# Fitting a nanobody to the loops of a yippee-like protein

A surface made mostly of loops poses a mixed chemical problem. Backbone groups and charged side chains need partners when they lose contact with water, while the nonpolar groups between them favor close packing. The site considered here, on Protein yippee-like from seed plants (Spermatophyta), presented all three to a nanobody.

Target sequence: MAGVIGPRLYSCCNCRNEVAVHDDVISKTFQGGNGRAFLFSHAMNVVVGLKEDRQLMTGLHTVADVYCSDCREVLGWKYERAYEETQKYKEGKFILEKSKIVKENW

Starting nanobody: EVQLVESGGRLVRTGGSLRLSCAASGRTVSDYTAGWFRQAPGKEREVVAAIRRGSGYTWHADFVKGRFTISRDNAKNTVYLQMNSLKPEDTAVYYCAAKDYRSAERWSYGYWGQGTQVTVSS

The two are predicted to dock like this:
Amino acid sequence: MAGVIGPRLYSCCNCRNEVAVHDDVISKTFQGGNGRAFLFSHAMNVVVGLKEDRQLMTGLHTVADVYCSDCREVLGWKYERAYEETQKYKEGKFILEKSKIVKENW
Amino acid sequence: EVQLVESGGRLVRTGGSLRLSCAASGRTVSDYTAGWFRQAPGKEREVVAAIRRGSGYTWHADFVKGRFTISRDNAKNTVYLQMNSLKPEDTAVYYCAAKDYRSAERWSYGYWGQGTQVTVSS
């Protein structure tokens, strides 16, 4: 694909809306309800939903579902708060589930 | 650096059809992801359809699916919105927009046209 300019992207699986940049990946070792999930420092073209508390394997968190801004497909969640000190590095960060995103411009 | 100019908006009757055009200049439109948005009075702007750069993959919002079709003519450097089976609730100002890696908000829609008014009468 000679001549394609721009960063490596992840797009919504349903509508191909560009929602994250590869360079913003923090970790690829997370798990979601639908398999592997990636932790990102930033997400774009998303809508953050209502906050809710969830008991995760790593403790209590406040999270919000994250939706594609175009088609409203649920892509993952945002960590709003982590109650365990060792988990606070997640606050403000986004999980996008691997099954909900596709590689774009790789 | 891309400039977008919409045209084709007018008054039409319910059930009618209309094609909107978005002429691009300054850059080749196929280098951008392009979209059509609309804003009715008192409502927030909403995405209607998009066509992705590179692949040319098209997407349409559920409320227009089967009625509206986005397309691109690279020879004319123009993006179109074919609107069929128009309803009064389709009345809005329609905007063409584009994004790429140079967009001010990093892959957000940063290039916008002036809008073209579509009015659907009963």

All structures and binding effects below were computed, and only experiments could confirm them. Numbering runs sequentially along each chain rather than by an antibody convention, and every mutation was in the binder.

## The CDR2 loop and its neighbours

The starting design served as the first running best. G54H placed histidine at a position in CDR2, the second binding loop, where glycine had no steady contact with the target. The mutation was expected to hurt. No reliable bound arrangement emerged, and the original contacts did not explain why.

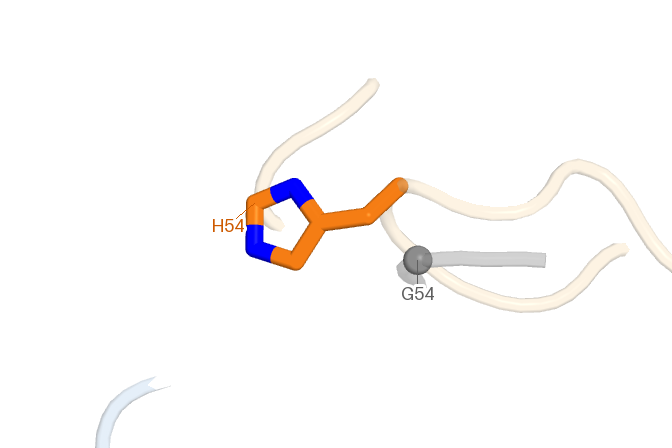
G54H is shown with the old residue in gray and the new in orange; target residues, blue in close-ups, are too distant to be drawn. These views use one predicted model apiece and draw its polar contacts as dashes; the text goes by what most predictions agree on, which may be fewer bonds.

R53F put phenylalanine in place of a CDR2 arginine that hydrogen-bonded to the backbone of target Ile5. This was also expected to hurt, and the binder's placement became uncertain. A phenyl ring cannot donate a hydrogen bond or supply a charge, and either loss may have mattered.

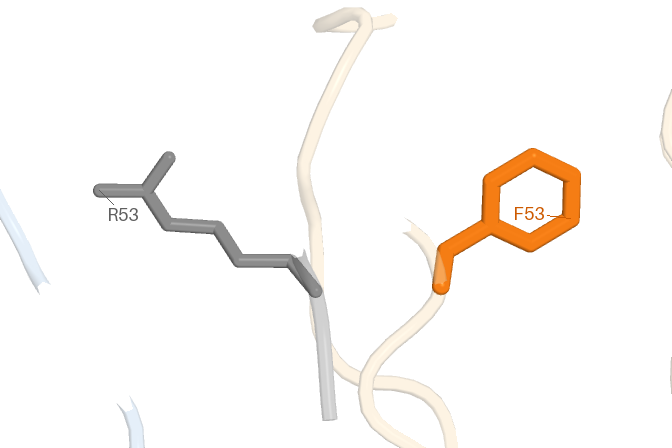
R53F is shown with the old binder laid onto the new pose and no target residue within drawing range.

R52N, R53Q and Y57F changed CDR2 together. Binder Arg52 had hydrogen-bonded to the target's Cys15 backbone, packed against Arg16 and formed salt bridges with Glu18 and Asp70. Binder Arg53 had reached the Ile5 backbone, and Tyr57 had rested on target Cys15 and Arg16. The combination was expected to hurt. Its geometry was unresolved, but removing positive charge beside target carboxylates was a plausible cost.

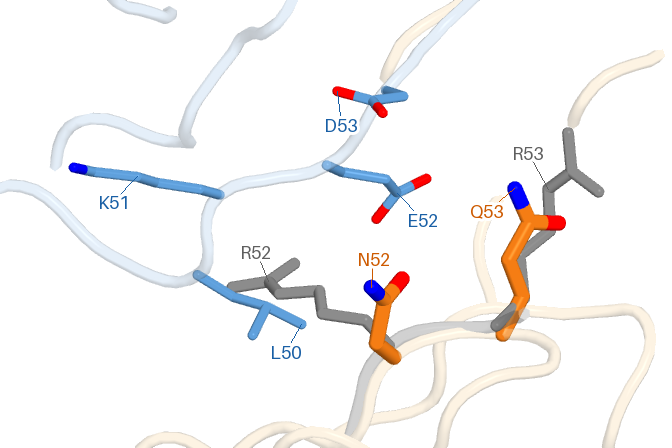
R52N and R53Q appear with target Leu50, Lys51, Glu52 and Asp53, the old binder overlaid on the new pose.

T33R, R52E and Y101H spanned all three binding loops. CDR1 Thr33 had hydrogen-bonded to target Glu18, Arg52 had paired with Glu18 and Asp70, and CDR3 Tyr101 had lain against target Ile5 and Gly6. This variant was expected to hurt greatly and gave no dependable complex. Glu52 may have repelled the target's acids, though its share could not be separated.

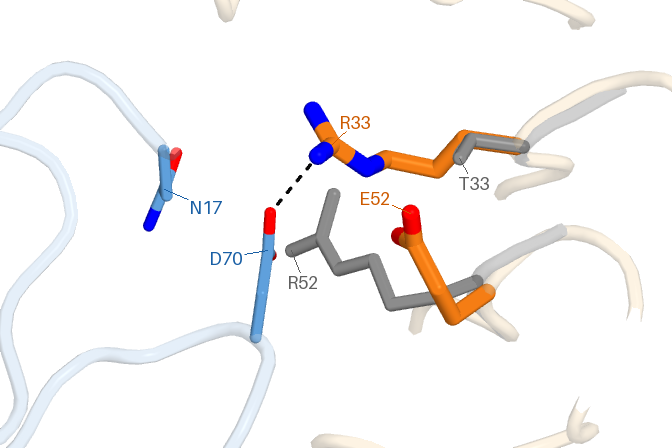
R52E and T33R appear with target Asn17 and Asp70, the old binder overlaid on the new pose.

## The rim of the interface

S108G, again made on the starting design, removed a CDR3 side chain that only grazed target Asn45. It was expected to help greatly, and this variant became the running best.

Gly108 still only grazed Asn45, but contacts shifted elsewhere. The binder's Glu105 backbone gained a hydrogen bond to target His42, and its Tyr109 gained one to target Asp70. Binder Thr33 and Arg52 lost their polar links to Glu18, and Arg53 lost its bond to Ile5. Glycine permits backbone angles that are awkward for other residues, so it may have let CDR3 settle more favorably.

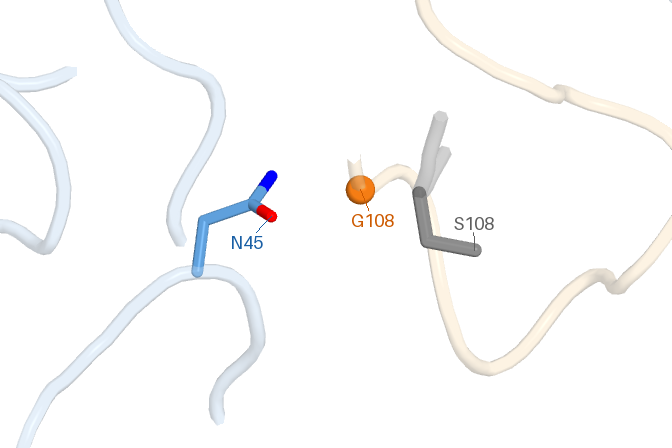
S108G is shown beside target Asn45.

With Gly108 carried forward, the next variant combined Y32L and A34M in CDR1 with G54H in CDR2. None of the replaced residues consistently touched the target. Together the mutations were expected to help, and all three entered the running best.

The new residues made no lasting target contact either, although binder Arg52 gained packing against target Cys15 and binder Lys99 lost its salt bridge to target Glu18. An indirect effect on loop shape was plausible. G54H had been unfavorable alone in the starting design, so either its effect depended on context or its companions outweighed it.

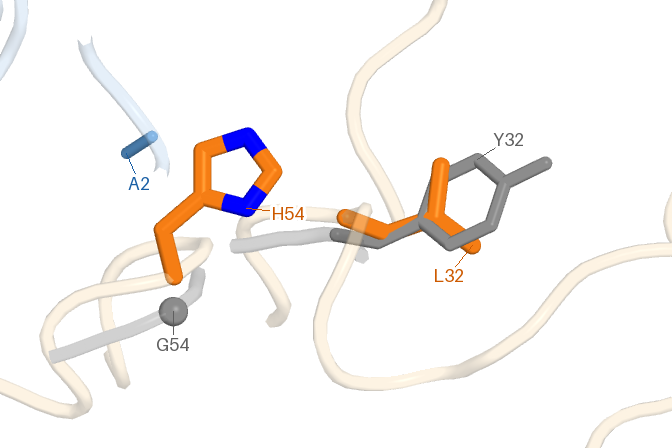
G54H and Y32L are shown with target Ala2.

## Aromatic and charged contacts in CDR2 and CDR3

R52T, W59F and W107M shrank three large side chains. In the running best, Arg52 lay along target Cys15, Arg16 and Asn17, bonding to the Cys15 backbone and pairing with Asp70. CDR2 Trp59 covered target Cys15, Asp70 and Cys71. CDR3 Trp107 nestled against target Pro7, Leu9, Glu18 and Met44, with a backbone hydrogen bond to Asn45. The changes were expected to hurt severely. No trustworthy pose remained, perhaps because smaller residues could not span the same surfaces.

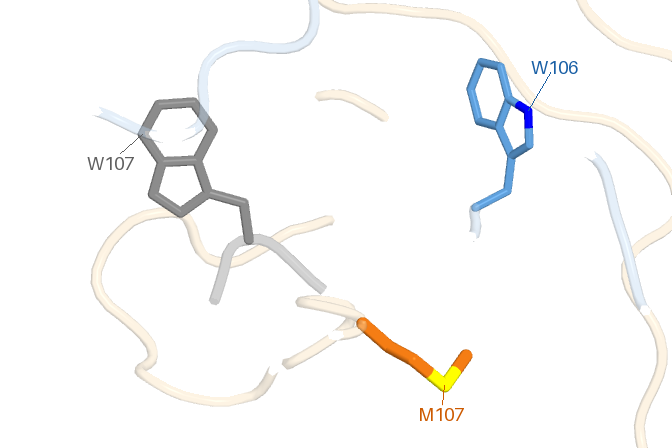
W107M appears with target Trp106, the old binder overlaid on the new pose.

R52Q, Y57F and Y109R altered polar groups. Binder Arg52 and Tyr109 both engaged target Asp70, while Tyr57 now hydrogen-bonded to the target's Asn14 backbone in addition to its packing. This set was expected to hurt badly, and the binder could not be placed with confidence. Lost hydrogen bonds were a possible cause, for which a new positive charge at 109 apparently did not compensate.

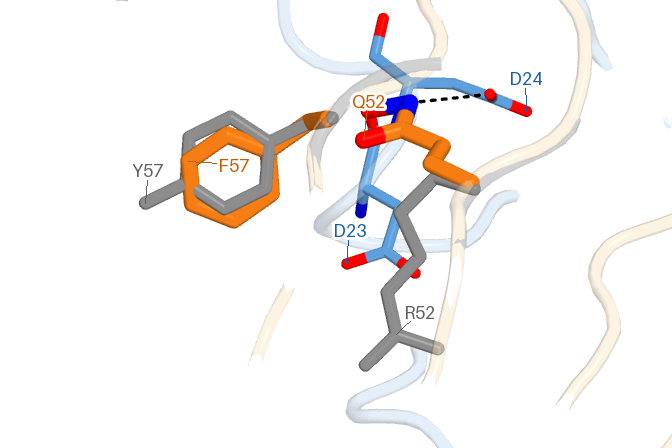
R52Q and Y57F appear with target Asp23 and Asp24, the old binder overlaid on the new pose.

Three binder tyrosines changed in Y57D, Y101I and Y109I. Tyr57 had contacted target Asn14 through Arg16, Tyr101 now merely brushed Glu18, and Tyr109 had bonded to Asp70. Replacing them was expected to hurt substantially. The resulting arrangement was uncertain, but aspartate offers little packing surface and isoleucine has no hydroxyl, suggesting two possible costs.

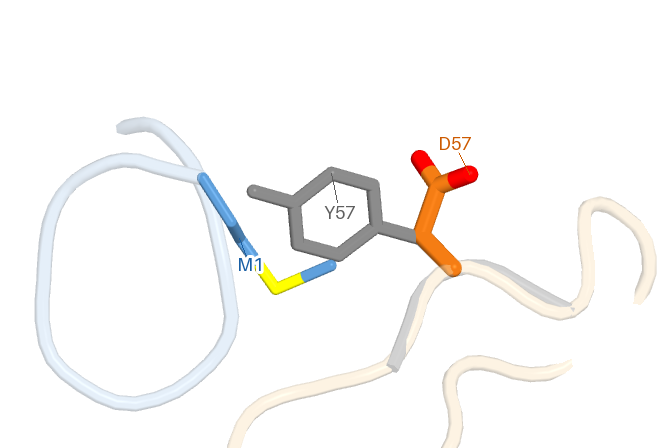
Y57D appears with target Met1, the old binder overlaid on the new pose.

W59M, Y101K and Y109F changed the tryptophan over target Cys15, Asp70 and Cys71, the tyrosine skimming Glu18, and the tyrosine bonded to Asp70. These too were expected to hurt greatly, leaving no convincing complex. Methionine lacks the broad indole face and phenylalanine lacks the hydroxyl, so either might have contributed.

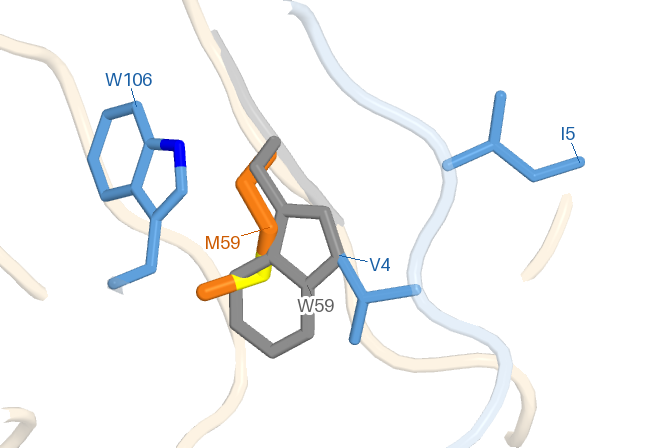
W59M appears with target Val4, Ile5 and Trp106, the old binder overlaid on the new pose.

In Y57T, K99P and Y109K, the tyrosines facing the target's Cys15 loop and Asp70 changed alongside CDR3 Lys99, which hydrogen-bonded to target Asn17. The trio was expected to hurt considerably. New contacts could not be assigned reliably. Beyond the loss of the original side chains, proline may have constrained the base of CDR3 unfavorably.

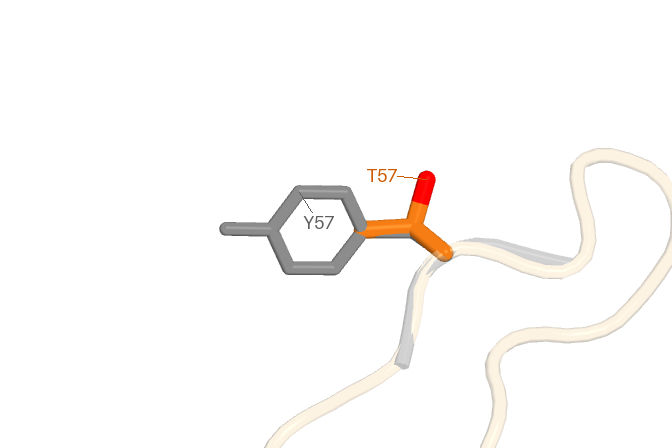
Y57T is shown with the old binder laid onto the new pose and no target residue near enough to draw.

R52Y, R53N and Y109R redistributed positive charge. Binder Arg52 and Tyr109 had shared target Asp70, while Arg53 formed a salt bridge with target Glu18 in the running best. The redistribution was expected to hurt severely, and the binding mode was left in doubt. One reading was that the target's acids needed partners at particular positions, with a nearby arginine being insufficient.

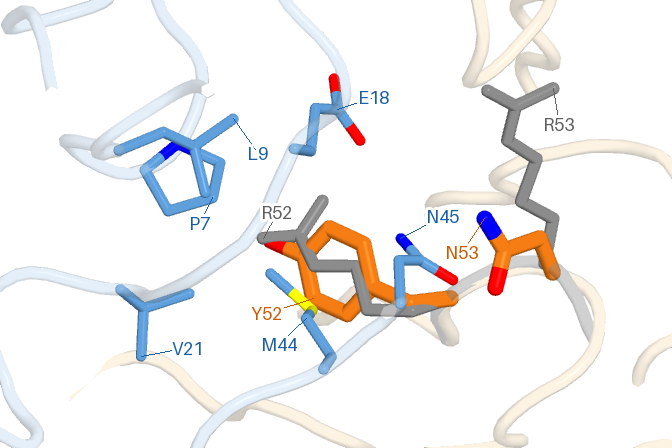
R52Y and R53N appear with target Pro7, Leu9, Glu18, Val21, Met44 and Asn45, the old binder overlaid on the new pose.

R53G, W59P and W107Y replaced the partner of target Glu18, the tryptophan over target Cys15 and Cys71, and the tryptophan beside target Pro7, Leu9 and Met44. This variant was expected to hurt by a wide margin. It yielded no secure pose. Proline could have disturbed the binder's backbone and glycine removed a charge, so the result did not establish whether tyrosine alone could serve at 107.

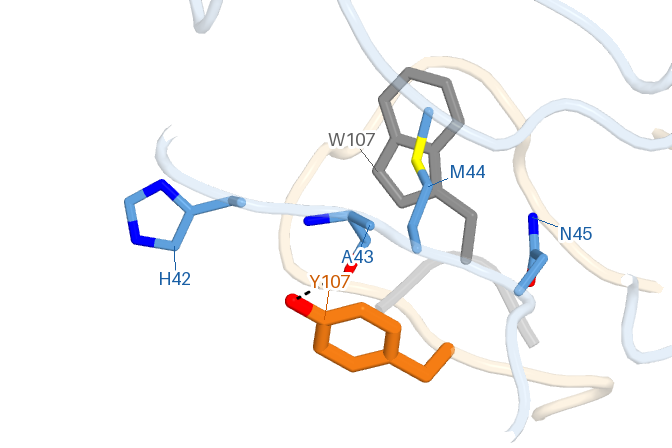
W107Y appears with target His42, Ala43, Met44 and Asn45, the old binder overlaid on the new pose.

## Around target His42 and the Cys15 loop

Y57G, E105F and Y109K changed the tyrosines contacting the target's Cys15 loop and Asp70, together with CDR3 Glu105, whose backbone bonded to target His42. The mutations were expected to hurt greatly. No well-defined complex followed, possibly because contacts in CDR2 and CDR3 were weakened at once.

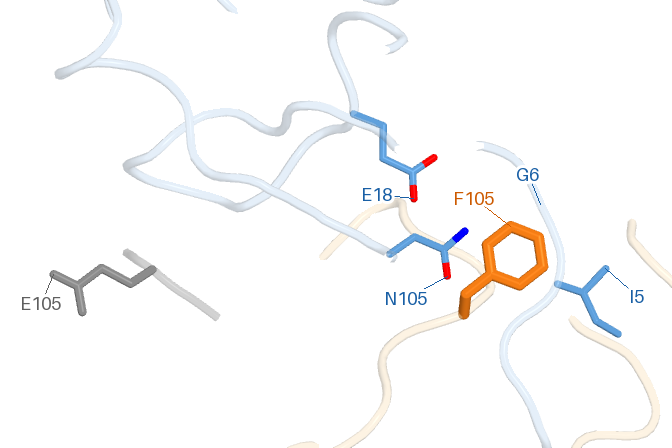
E105F appears with target Ile5, Gly6, Glu18 and Asn105, the old binder overlaid on the new pose.

E105L changed only the glutamate whose backbone bonded to target His42. On its own, it was expected to hurt substantially. Leu105 lost that bond and made only glancing contact with target Met44. Binder Arg52 also lost its packing against Cys15, although Lys99 regained its salt bridge to Glu18. Leucine has the same backbone groups as glutamate, so the side chain probably influenced where the loop sat.

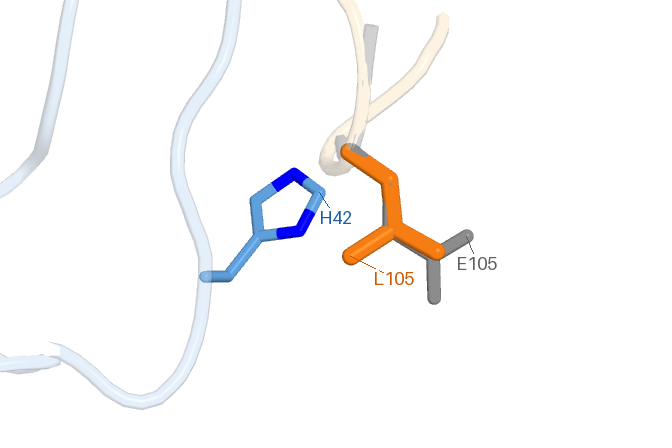
E105L is shown beside target His42.

R53Y, K99S and E105F replaced the binder's partners for target Glu18, Asn17 and His42, respectively. Taken together, they were expected to hurt badly. The binder's position was unresolved. Disruption of several polar links was a reasonable explanation, but no single mutation could be blamed.

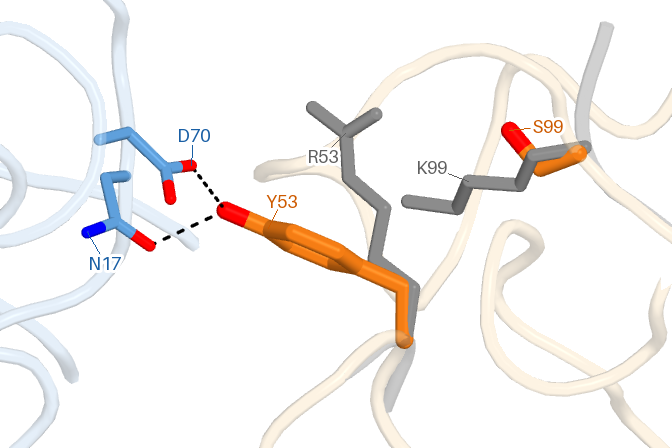
R53Y and K99S appear with target Asn17 and Asp70, the old binder overlaid on the new pose.

R52D reversed the charge of the arginine that lay along target Cys15 through Asn17 and paired with Asp70. This single mutation was expected to hurt severely, and no reliable pose was obtained. Aspartate probably lacked the reach to pack along that loop and would have repelled Asp70. Every other replacement of Arg52 had also occurred in an unfavorable variant, but this one isolated the position.

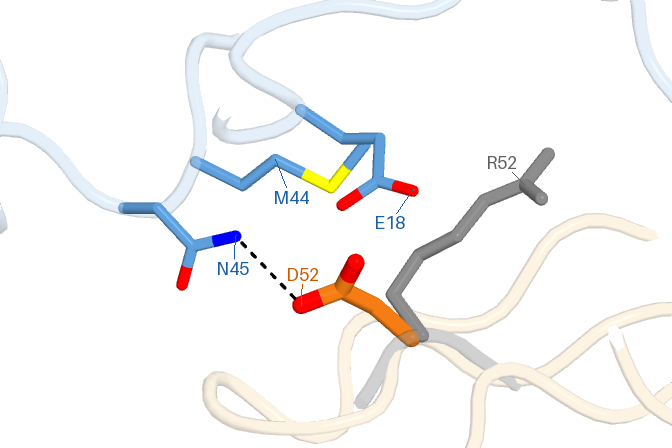
R52D appears with target Glu18, Met44 and Asn45, the old binder overlaid on the new pose.

H54F, Y57T and E105G changed a histidine without steady target contact, the tyrosine against target Asn14 through Arg16, and the glutamate linked to target His42. The variant was expected to hurt greatly.

Phe54 made no consistent contact, and Gly105 kept the backbone bond to His42, showing that this bond did not require glutamate. Thr57 still touched Arg16 but lost the Asn14 bond and Cys15 packing, while binder Trp107 lost its packing against Glu18. The smaller residue at 57 was a likely contributor, though it was not tested alone.

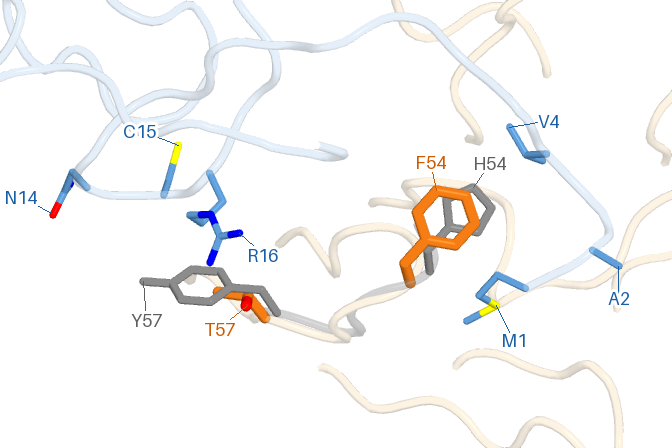
Y57T and H54F are shown with target Met1, Ala2, Val4, Asn14, Cys15 and Arg16.

## The interface as a whole

The best design overall carried S108G together with Y32L, A34M and G54H. Relative to the start, these mutations were expected to help greatly, and the interface was predicted with confidence.

Final nanobody: EVQLVESGGRLVRTGGSLRLSCAASGRTVSDLTMGWFRQAPGKEREVVAAIRRHSGYTWHADFVKGRFTISRDNAKNTVYLQMNSLKPEDTAVYYCAAKDYRSAERWGYGYWGQGTQVTVSS

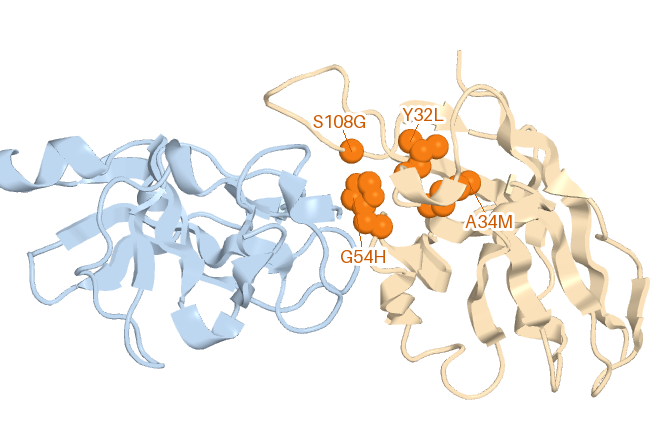
The final complex is shown with the target in pale blue, the binder in pale orange and the side chains that differ from the start as orange spheres.

The predictions favored a binder that met the target's acids with well-placed positive charges and hydrogen-bond donors. The clearest case was Arg52, which both followed the target's Cys15 loop and paired with Asp70. Binder Tyr109 also bonded to Asp70, Arg53 paired with Glu18, and Lys99 bonded to Asn17. Broad aromatic side chains supplied the packing: Tyr57 against target Cys15 and Arg16, Trp59 over Cys15, Asp70 and Cys71, and Trp107 against Pro7, Leu9, Glu18 and Met44. Framework Val47 added contact with Asp70. The aromatic residues were changed only in combinations, so their individual importance remained uncertain.

At the rim, the predictions favored glycine at binder position 108, glutamate over leucine at 105, and Leu32, Met34 and His54 as a group. They disfavored an acid at 52 and combinations that shrank the contacting aromatics or removed the partners of target Glu18 and Asp70. The predicted gains came from keeping those contacting side chains and changing nearby residues that scarcely met the target.